# Designing a minibinder against a peptidase C51 domain

Target, a peptidase C51 domain-containing protein from Oscillatoriales (possibly one domain of it): MPANQRSIPRAFGHGKDTARVVSEMLPHKFSSATSSGLPKRGAVISFPDIGVVGGVRYGHVGIVMESRRLSNGQRQVRIMDSNGDNKGVNSRVKEHSDWINIPSSSSYGSRIYWTNPK

Starting binder, 76 residues: MRIVAIPAEAFERILGGEVPPELPGGIVRIDRVLLDGVPSALARDADGRRVFLTIDRLPDPDAERPYQVFIFPIDD

Modelled complex:
């Protein structure tokens, strides 16, 4: 009966891994995970270096609303998630208005990455 | 695709294979739970269509609903 218990790792709910898991579990709907180019609207995007809770780095994950490349080459993304309304029963998403920089790939272990919808 | 925030109790119910009331209407059964790194589940709506759930910890540690569930339809 407790077969599911032995699959619970020391960490739980790691947004840093979600884009990879989606690309692996839903390969007919999502492409291989990548940090190249621009994420498309609807991509699942993982941020491995943010989201520390109780000293544990969970990362963060969202759904890409829009992406762009600035004239200087900087890539940016706007995302949605559920992080804007924690009161009562709610199913509303928050569409963030701020643009997040996607850094050029100078760090391998902390790289923002995504899986695009096919 | 849908996104919802859920309390820790609802997260624990999903891990146990139960459908908590915080999941959007139409999800009636959890078929399988996967817990390697990212808690995820294969679930079904009332019409038998499959959906895939991923569950992530939100970065706000004081939130009443600290987990985010992504709900991906598999069957069109």

The site has a nonpolar patch formed by the target's helical V21, V22 and M25, loop residues L26 and F30, and strand residues V44, V61 and I63. The binder's F52, F70 and F72 lie against it. Around the patch are target loops containing G13 and H14, V53 and Y58, and D81 to N83.

Every structure and outcome here comes from computation, not measurement. Each design adds substitutions to the reference, meaning the best binder so far, and is compared with it.

## 1. L58D

Given L58D, the model expects much weaker binding. The binder's loop residue L58 rests against target N83, whereas the aspartate variant has no reliable docked position. Aspartate is shorter and costly to strip of water, so it may be a poor replacement for that nonpolar contact. L58 stays.

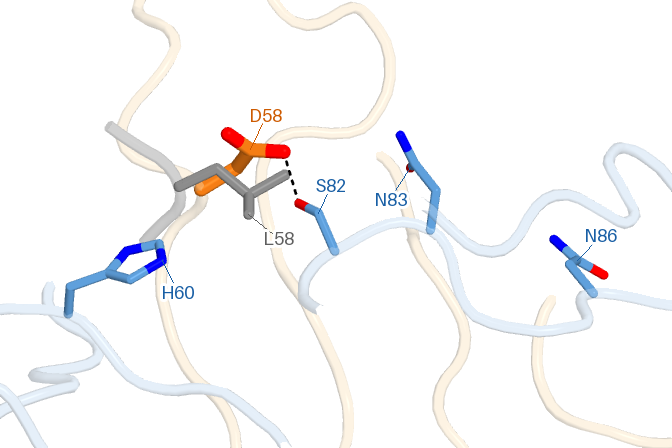
L58D near target H60, S82, N83 and N86, with the old side chain gray, the new one orange and target residues blue, as in all close-ups. The close-ups each come from a single predicted structure, whose polar contacts are dashed; some don't hold up in repeat predictions, and the text doesn't count them.

## 2. M1Y and F52I

The thing to know about M1Y with F52I is that the pair greatly weakens the predicted interaction. In the reference, the binder's terminal M1 lies on target I63, and F52 in strand 4 covers target V21, M25 and L26. The variant does not dock convincingly. Tyrosine may be too bulky, or isoleucine too small to replace the ring, and neither is kept.

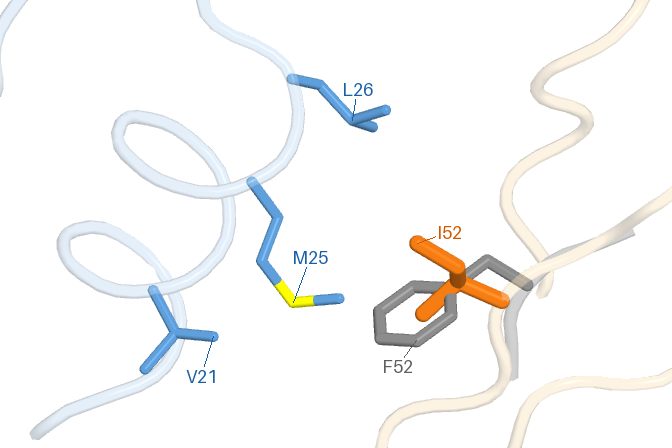
F52I with target V21, M25 and L26.

## 3. P39E

For P39E, the predicted call is about even. The binder's loop proline sits against target F12 and G13, while glutamate only grazes target A11. That contact appears dispensable here, but nothing is gained and P39 stays.

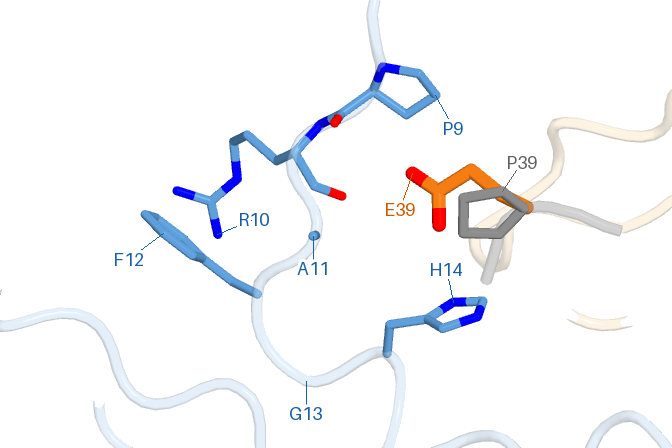
P39E beside the target stretch from P9 to H14.

## 4. L58P

With L58P, predicted affinity falls sharply. The leucine that met target N83 is gone, and the model cannot place the binder with confidence. Proline is nonpolar, but it has little reach and restricts the backbone just after strand 4, either of which could matter. The reference is unchanged.

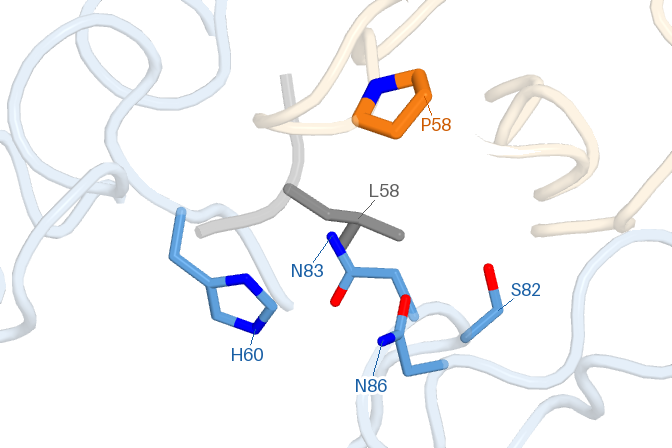
L58P with target H60, S82, N83 and N86.

## 5. F11I and I74T

It seems that F11I with I74T is strongly unfavorable to predicted binding. Binder F11, in helix 1, has no persistent target contact, while I74 in the C-terminal loop touches target L26. No dependable complex emerges. Threonine offers L26 less nonpolar surface, and losing the phenylalanine could disturb the binder's own packing, but the effects cannot be separated. Both are dropped.

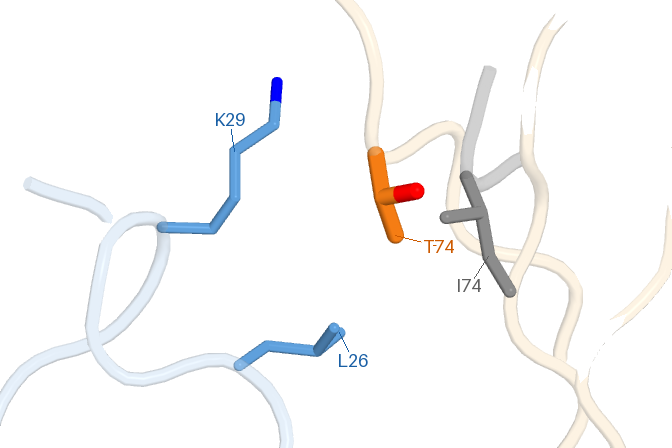
I74T near target L26 and K29.

## 6. R57D

When R57D is modeled, the complex is severely destabilized. Binder R57, in strand 4, forms a backbone-to-backbone hydrogen bond with target G13 and lies against target V53 and Y58. The variant's placement is uncertain. Aspartate could in principle make the same backbone bond, so the lost side-chain reach or reversed charge is the likelier cause. R57 is retained.

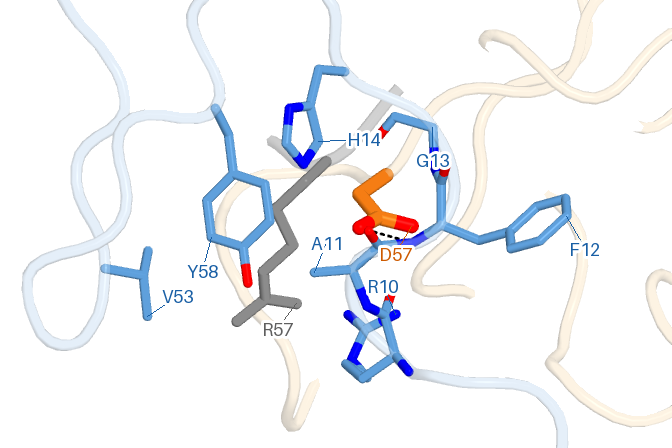
R57D with target R10 to H14, V53 and Y58.

## 7. I55L

Given I55L, the model expects far poorer binding. Binder I55 in strand 4 only brushes target G13, yet the leucine variant lacks a credible binding mode. The contacts do not explain this. Perhaps the β-branched isoleucine supports the strand that presents its neighbors to the target. I55 stays.

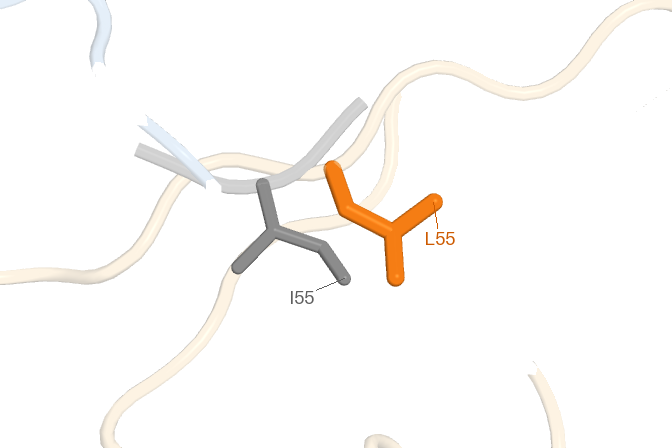
I55L, with no target residue close enough to be drawn.

## 8. Q68N

What matters about Q68N is that it weakens the predicted interaction drastically. From strand 5, binder Q68 hydrogen-bonds to the backbone of target V61 and S82, makes a further bond to S82, and sits against D81 and S82. The variant finds no settled position. Asparagine carries the same amide one carbon closer in, probably too short for those partners, and is discarded.

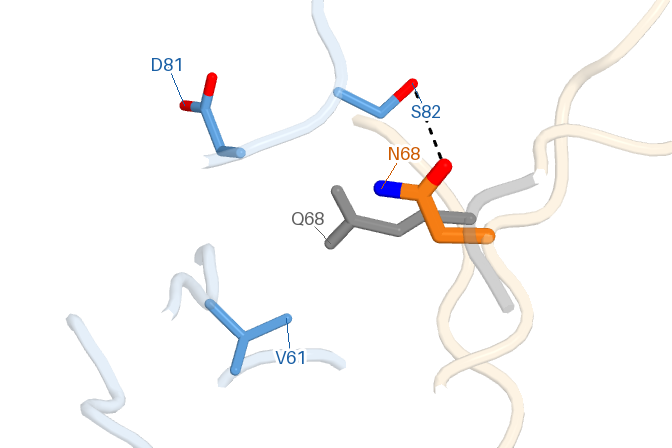
Q68N with target V61, D81 and S82.

## 9. R57V and F72Y

For R57V with F72Y, the predicted call is much worse. Valine lacks the length with which binder R57 reaches target V53 and Y58. Binder F72, in strand 5, nestles among target V22, L26, F30 and V44, where a tyrosine hydroxyl might find no partner. Either could explain why the model cannot dock this variant reliably, and neither carries forward.

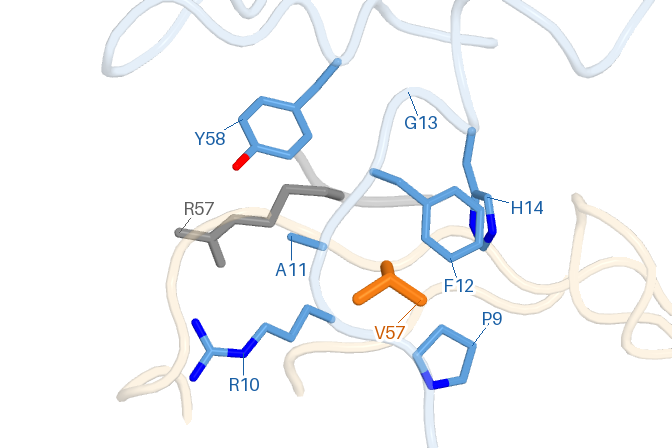
R57V beside target P9 to H14 and Y58.

## 10. G37S and I74Q

With G37S and I74Q, predicted affinity rises. The binder's loop residue G37 only skims target G13 and H14. Serine forms backbone-to-backbone hydrogen bonds with both, rests on H14 and also hydrogen-bonds to target D17. Binder Q74 keeps the contact with target L26, and binder A5 gains a backbone hydrogen bond to target S91.

A small polar residue suits this edge, and its new bonds make serine the more plausible contributor, though it is not tested alone. This design becomes the reference.

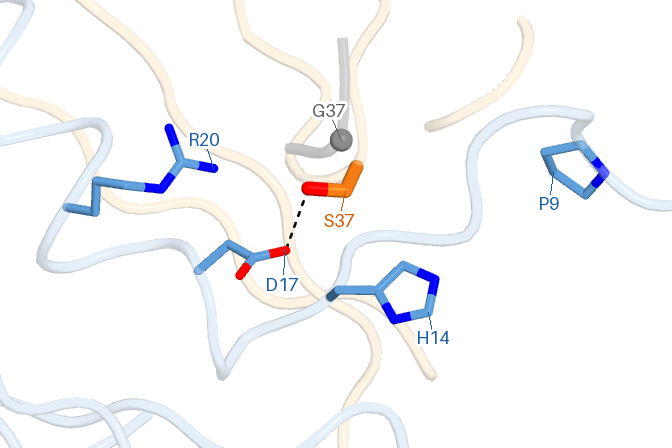
G37S with target P9, H14, D17 and R20.

## 11. L34R

L34R, placed in the reference, seems favorable to predicted binding. Binder L34 in strand 2 is by now only marginally in contact with target M25, and arginine packs against it. No salt bridge appears, so the benefit may come from the long aliphatic stem reaching the methionine while the charged tip stays in water. R34 joins the reference.

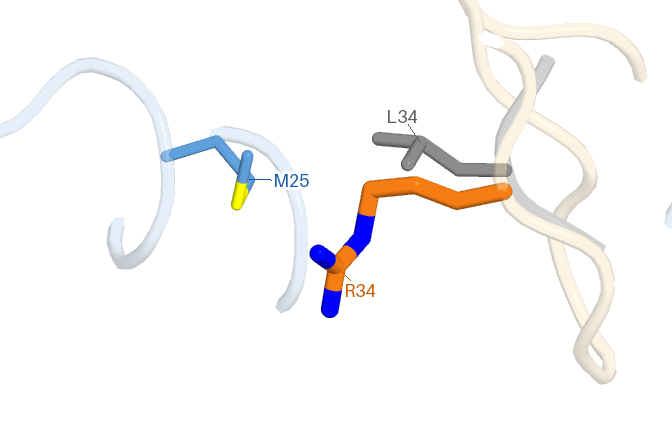
L34R next to target M25.

## 12. L58R

When L58R is modeled, the complex is destabilized. In this reference, binder L58 lightly touches target V53, H60, S82, N83 and N86. Arginine trades those touches for a hydrogen bond to S82, which apparently does not compensate. Together with the aspartate and proline results, this suggests a preference for leucine's uncharged bulk. L58 stays.

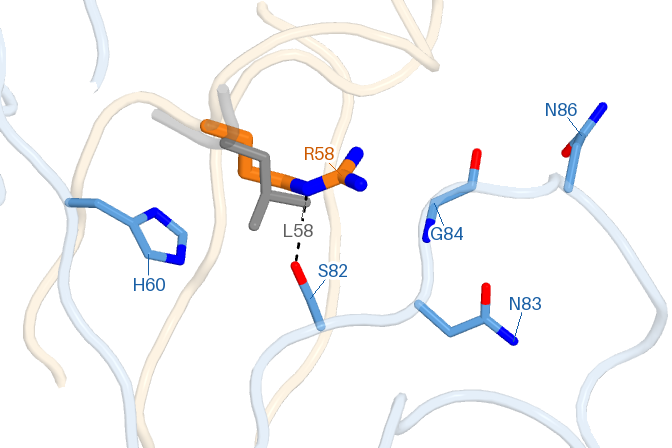
L58R with target H60, S82, N83, G84 and N86.

## 13. I3L and Q74L

Given I3L and Q74L, the model expects improved binding. In strand 1, binder I3 lies on target D81 and S82, while leucine reaches I63, M80 and D81, a more hydrophobic setting. Binder L74 still contacts target L26, now with a fully nonpolar side chain. Binder M1 also picks up target V44, and binder L35 picks up target F12.

Better nonpolar packing is a reasonable explanation, though the credit cannot be divided. Both substitutions enter the reference.

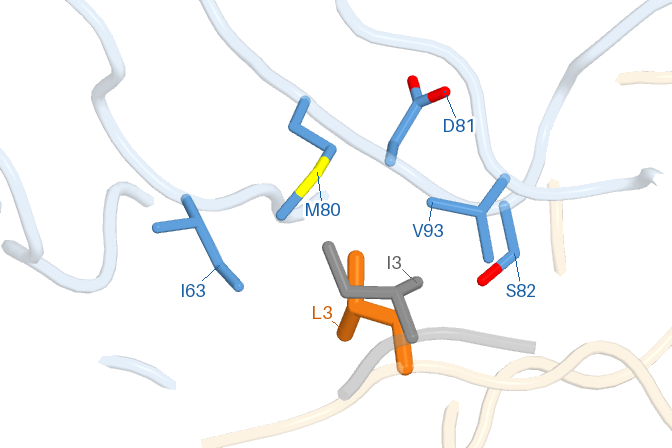
I3L with target I63, M80, D81, S82 and V93.

## 14. D56E and E64G

The thing to know about D56E with E64G is that the pair weakens the predicted interaction. Binder D56 in strand 4 fits against target G13, G15 and V61. Glutamate keeps the latter two and hydrogen-bonds to target T18, but loses G13. Glycine removes the faint contacts of binder loop residue E64 with target N86 and R92. Elsewhere, binder P59 loses target N83 and binder A5 gains packing on target S91.

The longer acid may fit less snugly, or glycine may loosen the loop. Neither is kept.

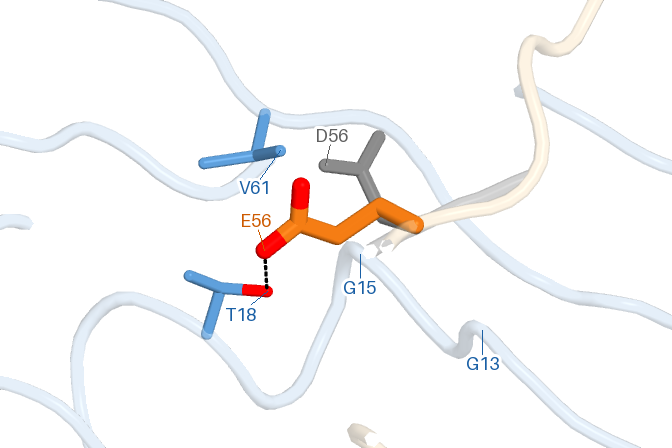
D56E with target G13, G15, T18 and V61.

## 15. M1Y and D56L

For M1Y with D56L, the predicted call is far worse, with no trustworthy docking. Binder M1 now lies on target V44 and I63, where a rigid ring may fit less well than flexible methionine. Leucine at binder position 56 puts a bulkier, nonpolar group beside target G13, G15 and V61. Either could be responsible, and the reference stands.

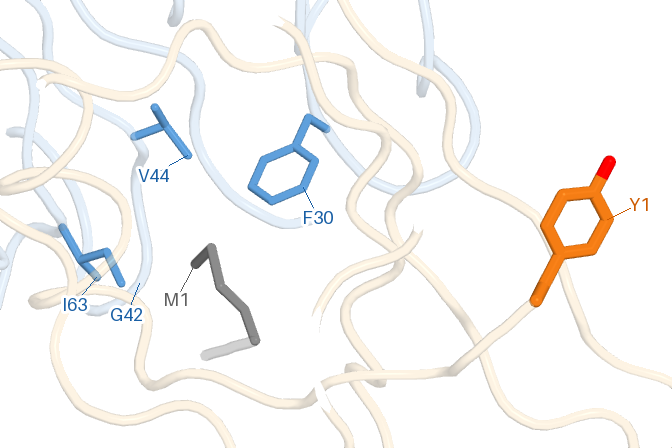
M1Y laid onto the reference pose, with target F30, G42, V44 and I63.

## 16. M1Y and R57H

With M1Y and R57H, predicted affinity drops steeply, and the binder's position is unresolved. Histidine may not span target V53 and Y58 as arginine does, while tyrosine again replaces the methionine on target V44 and I63. Every design containing M1Y fares badly, but each has a second substitution, so tyrosine remains only a suspect. Both are dropped.

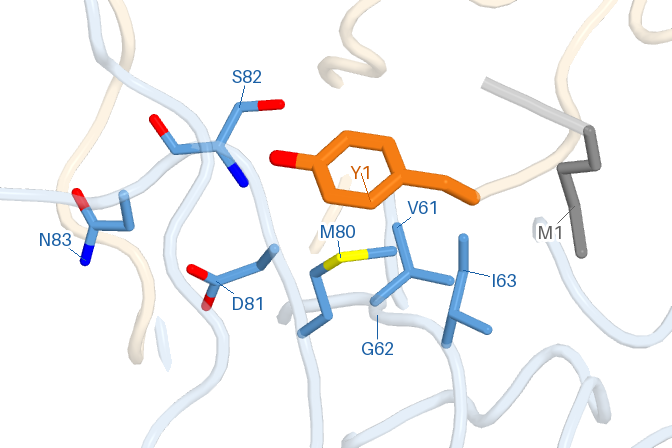
M1Y laid onto the reference pose, with target V61 to I63 and M80 to N83.

## 17. F11V and L35Y

It seems that F11V with L35Y is roughly inconsequential for predicted binding. The binder's loop residue L35 touches target F12, and tyrosine gives up that contact. Meanwhile binder V11 meets target I8 and F12, where the original phenylalanine had no lasting contact, and binder L15 also reaches F12. The gains and loss may cancel. Position 11 can evidently be smaller in this setting, but the reference stays.

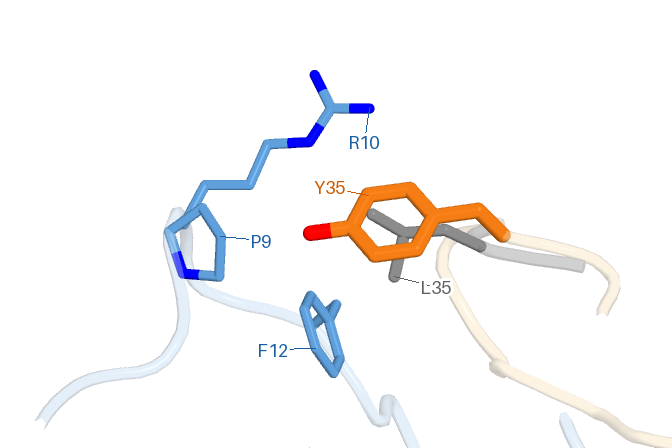
L35Y near target P9, R10 and F12.

## 18. E64W and F72L

When E64W and F72L are modeled, the complex is heavily destabilized and has no well-defined arrangement. Leucine may underfill the space that binder F72 occupies among target V22, L26, F30 and V44. Tryptophan puts a large ring where binder E64 only grazes target N86 and R92. The two cannot be told apart here, and neither is adopted.

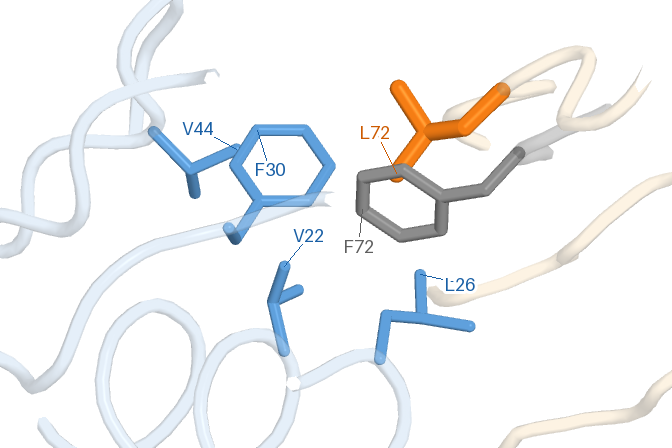
F72L with target V22, L26, F30 and V44.

## 19. E64Y

Given E64Y, the model expects greatly diminished binding, with no secure placement. The slight contacts of binder E64 with target N86 and R92 hardly explain so large an effect. The acid may favor the loop's shape or complement the nearby R92, which would also fit the glycine and tryptophan results. E64 stays.

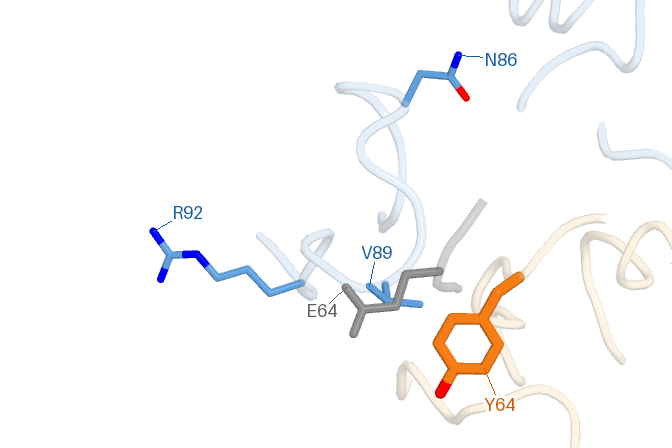
E64Y near target N86, V89 and R92.

## What the predictions favor for this target

The best binder, from design 13: MRLVAIPAEAFERILGGEVPPELPGGIVRIDRVRLDSVPSALARDADGRRVFLTIDRLPDPDAERPYQVFIFPLDD

It differs from the start by I3L, L34R, G37S and I74L, and is predicted to bind far better, with a confidently modeled interface. In that model binder E12 also forms a salt bridge with target R10, while R34 no longer shows a firm contact with target M25.

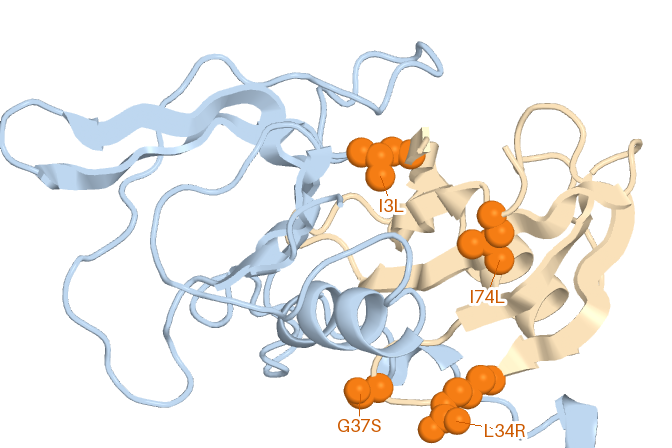
The whole final complex, with the target pale blue, the binder pale orange and side chains that differ from the start as orange spheres.

The predictions favor broad nonpolar coverage of the target's hydrophobic patch. Binder F52 covers target M25 and L26, F70 covers V44 and V61 to I63, and F72 sits among V22, L26, F30 and V44. Binder M1, L3 and L74 extend that coverage. Replacements at 1, 52 and 72 fare poorly, though only in pairs, and F70 is never varied.

Around the patch, the model favors polar groups of the right length. These are serine at binder position 37 for target G13, H14 and D17, glutamine at 68 for target V61 and S82, and arginine at 57 to lie along target V53 and Y58. It also prefers arginine to leucine at 34, leucine at 58 and, less certainly, aspartate at 56.

The changes to avoid, on these predictions, are shortening binder R57 or Q68, putting a charge or proline at 58, and placing an aromatic ring at 64. Binder I55 is also best left alone, since even leucine is predicted to be costly there despite little target contact.